The site on this bacterial isopropylmalate/homocitrate/citramalate synthase posed a mixed chemical problem. A glutamate-rich loop, a helix bearing nonpolar side chains and a strand carrying an aspartate all lay within reach, so a binder had to cover greasy surface while accommodating charges that are costly to strip of water.

The target sequence, possibly a single domain of the enzyme: MKGVEIVKAYYNSFNQKDWQGMLDLLDENIRHESNQGDVRVGKEKFTAFLQKMDESYEETLTDMVFLAEETGTRVAVEFVVNGIYKKGEEGLPEAHGQTYVLPAGAFLEVKDGKITRVTTYYNLTLWIELVSK

The starting nanobody (VHH): QVQLQESGGGLVQAGGSLRLSCAASGTINSFDRLGWYRQAPGKEREFVATILLGDYTYYADSVKGRFTISRDNAKNTVYLQMNSLKPEDTAVYYCAVAKGVFDTDLYWGQGTQVTVSS

Numbering is sequential along each chain and follows no antibody scheme. All structures were modeled, and the effects on binding are estimates that have not been tested experimentally. Each step was made on, and compared with, the working design, meaning the best one up to that point.

## Step 1: R33Y+Y56D

Combining R33Y in CDR1 with Y56D in CDR2 was predicted to impair binding severely. The binder's Arg33 had formed a salt bridge with target Glu89, hydrogen-bonded to the Glu90 backbone and rested against Leu92, while its Tyr56 had lain on target Ile128 and Glu129. The variant could not be placed reliably, and neither substitution could be blamed individually.

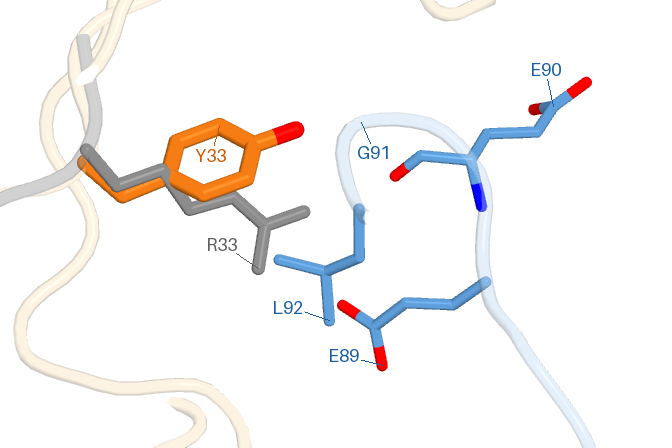
R33Y overlaid on the earlier pose near target Glu89 to Leu92, with the old side chain in gray, the new one in orange and target residues in blue. Here and below, any dashes link polar atoms that lie close in one sampled model; the description keeps to bonds found in a majority of the models.

## Step 2: R33N

R33N alone ranked far worse than the starting design and gave no trustworthy binding geometry. Asparagine is polar but short and neutral, so it probably could not replace arginine's reach and charge at the target's acidic loop.

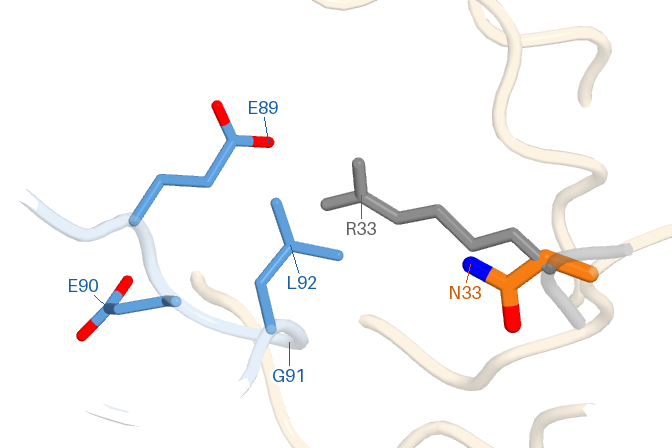
R33N superimposed on the earlier pose, beside target Glu89, Glu90, Gly91 and Leu92.

## Step 3: R33F+F102Q

With R33F+F102Q, predicted binding was greatly reduced. In the binder's CDR3, Phe102 had nestled among target Leu92, Tyr122, Leu124 and Trp127. The pair removed both that ring and the salt-bridging arginine. Either loss could have mattered, and the modeled complex was too uncertain to interpret.

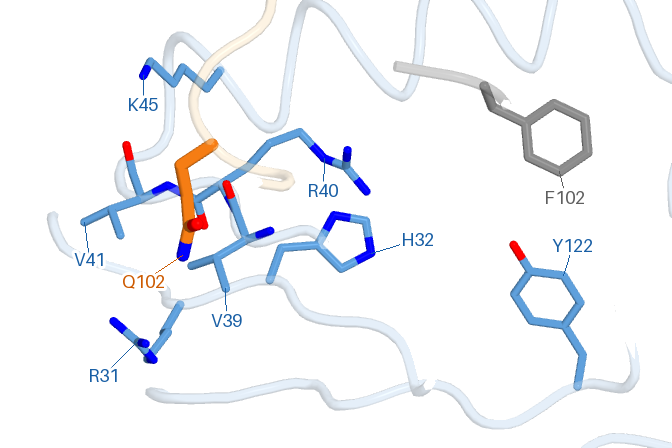
F102Q laid onto the earlier pose, with target residues including Arg31, Arg40 and Tyr122.

## Step 4: Y56F

Y56F was predicted to strengthen binding greatly and entered the working design. Phe56 kept tyrosine's contacts with Ile128 and Glu129 on the target helix and added Thr125, while binder Leu53 gained contact with target Ile128. Dropping the hydroxyl plausibly let the ring settle against the helix without a polar group to satisfy.

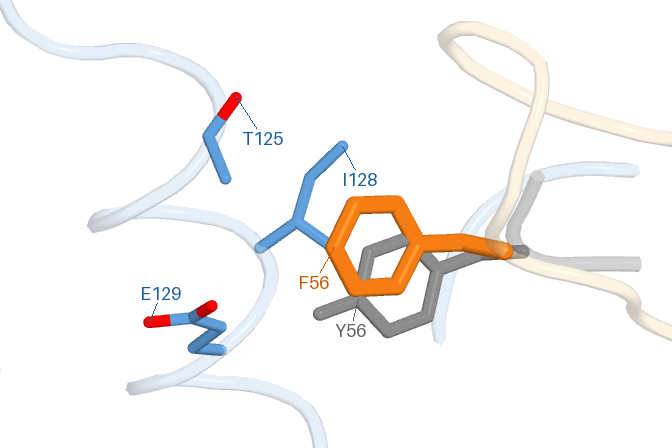
Y56F beside target Thr125, Ile128 and Glu129.

## Step 5: F56V

F56V ranked far worse than the new working design. Phe56 had spanned target Thr125, Ile128 and Glu129, whereas the valine variant found no convincing placement. A short, branched side chain was probably unable to cover that stretch of helix, despite being nonpolar.

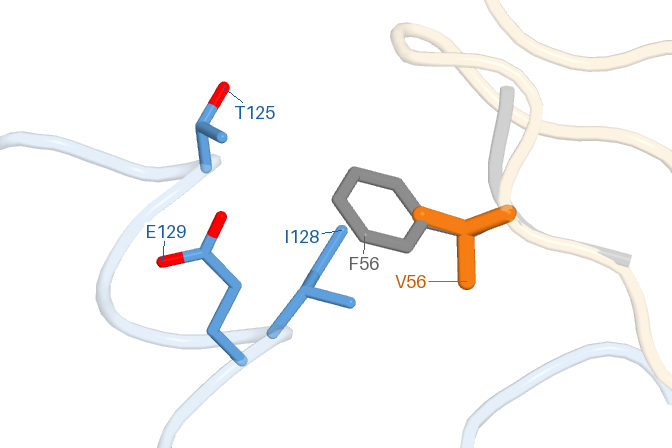
F56V overlaid on the earlier pose, with target Thr125, Ile128 and Glu129.

## Step 6: L53N

The CDR2 substitution L53N was expected to reduce affinity. Leu53 had touched target Leu124, Thr125 and Ile128, but Asn53 reached only Leu124. Binder Phe102 also traded target Leu92 for Tyr57. An amide, though similar in size to leucine, was likely a poor match for this largely nonpolar helix face.

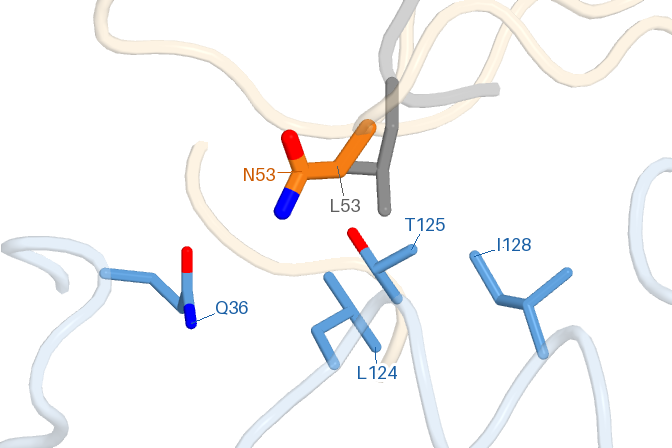
L53N with target Gln36, Leu124, Thr125 and Ile128.

## Step 7: F102V

Predicted binding was reduced by F102V. The phenylalanine had bridged target Leu92 in the loop and Leu124 and Trp127 in the helix, and valine retained only Trp127. New contacts elsewhere, including a salt bridge from binder Asp103 to target Arg40, apparently did not make up for the missing ring.

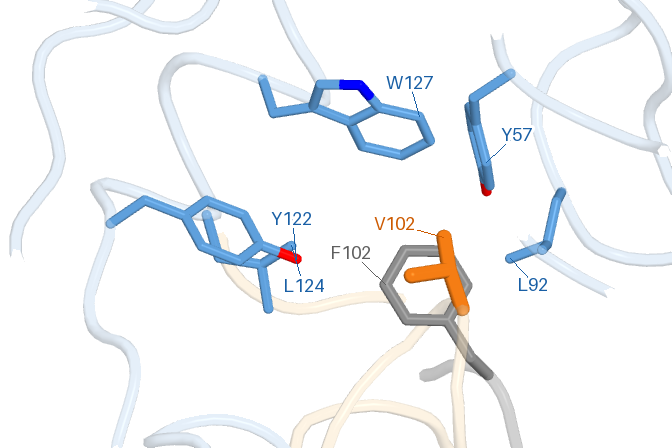
F102V among target Tyr57, Leu92, Tyr122, Leu124 and Trp127.

## Step 8: G100Y

G100Y, in CDR3, was predicted to improve binding and was carried forward alongside Y56F. Gly100 had made no consistent contact. Tyr100 lay along target Gln36, Gly37 and Asp38 and hydrogen-bonded to the Gly37 backbone, and binder Leu52 picked up target Pro93 and Ile128. The gain probably came from extending the interface onto the strand, where a glycine leaves the backbone accessible to a flat ring.

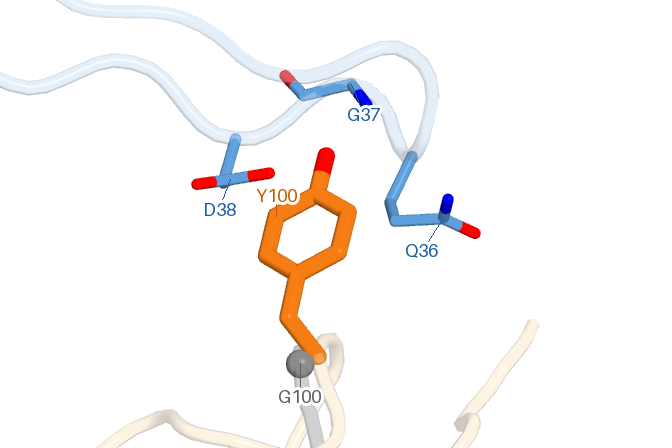
G100Y next to target Gln36, Gly37 and Asp38.

## Step 9: F56H

F56H ranked worse. His56 still met target Ile128 and Glu129 but missed Thr125, as the original tyrosine had. Histidine's ring is smaller and more polar than phenylalanine's, which suggested that being aromatic was not enough here.

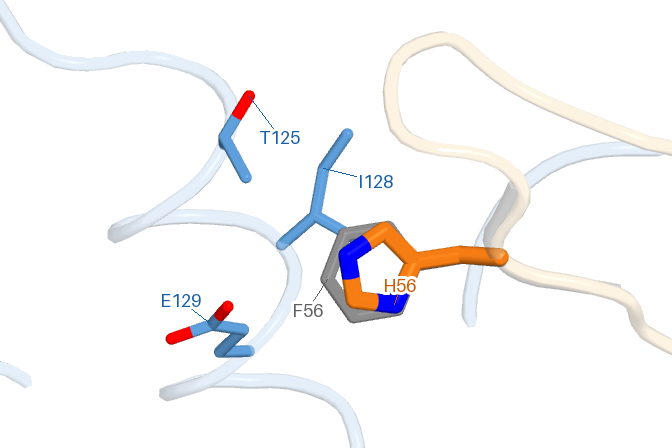
F56H against target Thr125, Ile128 and Glu129.

## Step 10: G54K+F56K

Two lysines in CDR2, G54K+F56K, were predicted to weaken binding sharply. Lys54 reached target Thr125, where glycine had no lasting contact, but Lys56 held only Ile128, and binder Leu52 lost target Pro93 and Ile128. Neither lysine formed a salt bridge with target Glu129. Loss of the ring was a plausible cause, although the two substitutions were not separated.

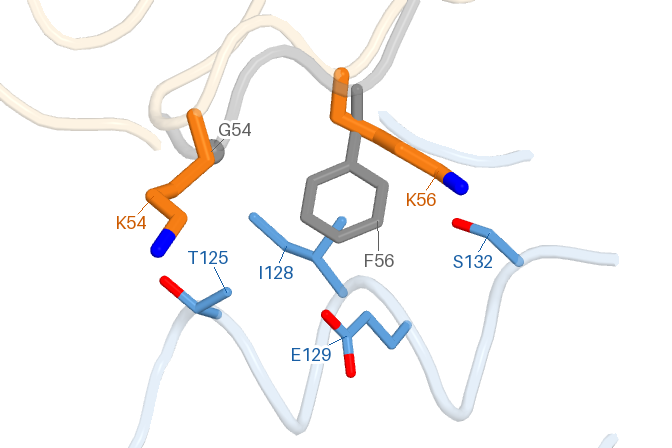
G54K+F56K with target Thr125, Ile128, Glu129 and Ser132.

## Step 11: D103S

D103S, in CDR3, was expected to lower affinity. Neither Asp103 nor Ser103 steadily touched the target, so direct contacts did not explain the result. Binder Leu52 lost its packing against target Pro93 and Ile128, which may have reflected an indirect shift.

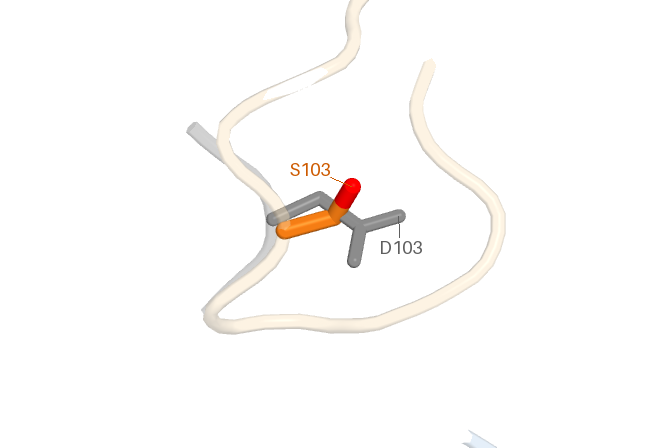
D103S, with no target residue near enough to be drawn.

## Step 12: T57I+Y58F

The CDR2 pair T57I+Y58F ranked better, and both substitutions joined the working design. Binder position 57 had no stable target contact before or after. Tyr58 had touched target Pro93 and hydrogen-bonded to Ser132, while Phe58 kept Pro93 and exchanged Ser132 for Ile128. The binder's framework Phe47 also gained a backbone hydrogen bond to target Glu90. Nonpolar packing may have outweighed the lost bond to serine, but neither substitution was tested alone.

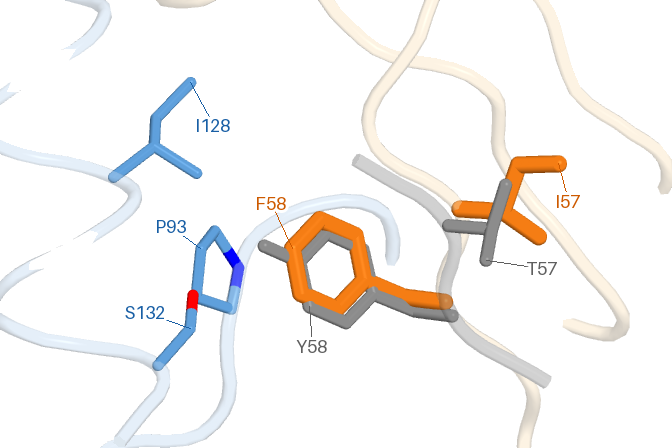
T57I+Y58F near target Pro93, Ile128 and Ser132.

## Step 13: Y100E

Predicted binding fell steeply with Y100E. Glu100 still touched target Gly37 and Asp38, but lost Gln36, and its hydrogen bond went to the backbone of Asp38 instead of Gly37. Binder Phe58 also came off target Ile128. Replacing a broad ring with a negative charge beside an aspartate probably cost packing and added repulsion.

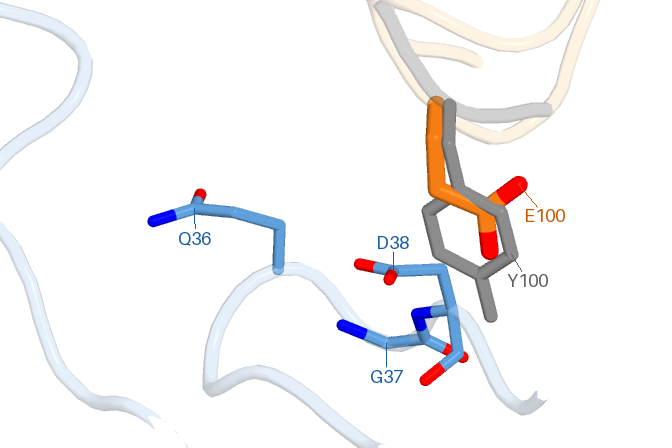
Y100E alongside target Gln36, Gly37 and Asp38.

## Step 14: F56L

F56L was predicted to impair binding. Leu56 held on to target Ile128 but gave up Thr125 and Glu129. The penalty was milder than valine's had been on an earlier working design, consistent with a preference for a large nonpolar side chain, ideally a flat one.

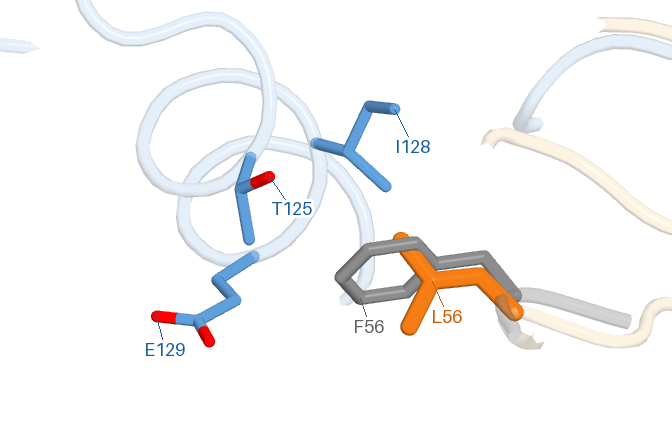
F56L beside target Thr125, Ile128 and Glu129.

## Step 15: R33L

R33L ranked worse than the working design. Leu33 made no persistent contact, forfeiting arginine's salt bridge to target Glu89, its hydrogen bond to the Glu90 backbone and its packing against Leu92. A purely nonpolar side chain seemed to have little to offer this part of the loop.

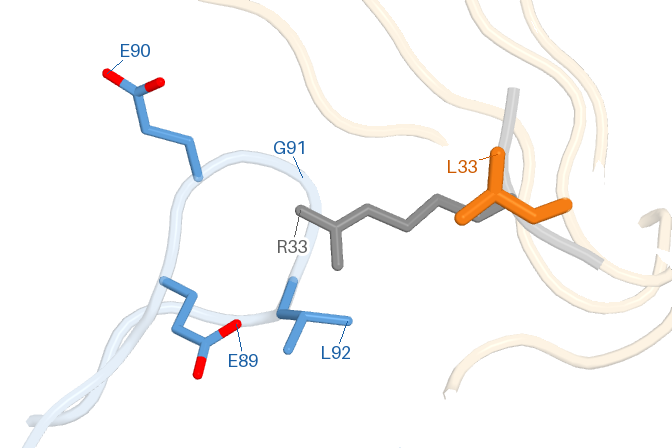
R33L with target Glu89, Glu90, Gly91 and Leu92.

## Step 16: R33V

R33V was expected to reduce affinity substantially. Val33 touched only target Gly91, and binder Phe47 lost its hold on target Glu90 and Gly91, although binder Tyr37 and Leu106 made new contacts there. This wider rearrangement, added to the loss of the salt bridge, may explain why valine fared worse than leucine.

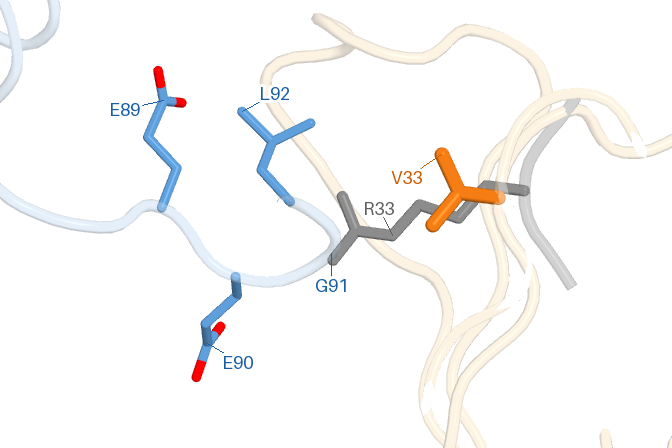
R33V near target Glu89, Glu90, Gly91 and Leu92.

## The resulting design

The best design overall came from step 12 and carried Y56F+T57I+Y58F+G100Y. It ranked far better than the starting nanobody, and its interface was modeled with confidence.

Its sequence: QVQLQESGGGLVQAGGSLRLSCAASGTINSFDRLGWYRQAPGKEREFVATILLGDFIFYADSVKGRFTISRDNAKNTVYLQMNSLKPEDTAVYYCAVAKYVFDTDLYWGQGTQVTVSS

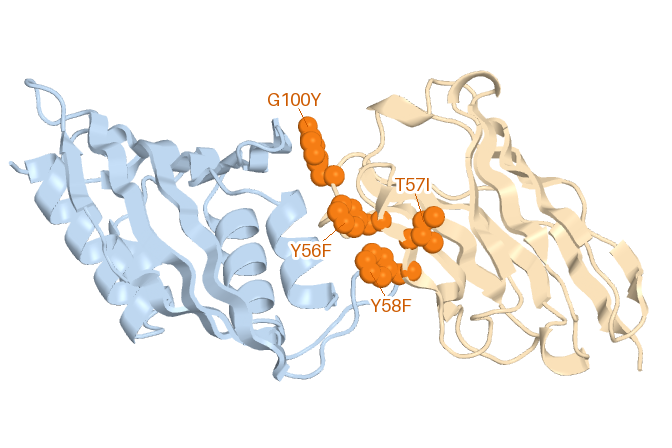
The whole final complex, with the target in pale blue, the binder in pale orange and the side chains of Y56F+T57I+Y58F+G100Y as orange spheres.

At the target's acidic loop, the predictions favored arginine at binder position 33, long enough and suitably charged to engage Glu89 and the Glu90 backbone. Binder Phe47, Thr50 and Leu52 also lined this loop, but were never varied.

Along the target helix, they favored sizable nonpolar side chains on the binder: leucine at 53, phenylalanine at 56, and phenylalanine at 102 to span helix and loop. Phe58 fitted that pattern, though it was supported only together with Ile57. At the target strand, tyrosine at binder position 100 supplied both a broad surface and a hydrogen bond to the backbone.

The changes to avoid, on these predictions, were neutral replacements for binder Arg33, smaller or more polar groups at 56, an amide at 53, a small side chain at 102, and an acid at 100 facing target Asp38. Binder Asp103 was also better retained than changed to serine, even without a steady contact of its own.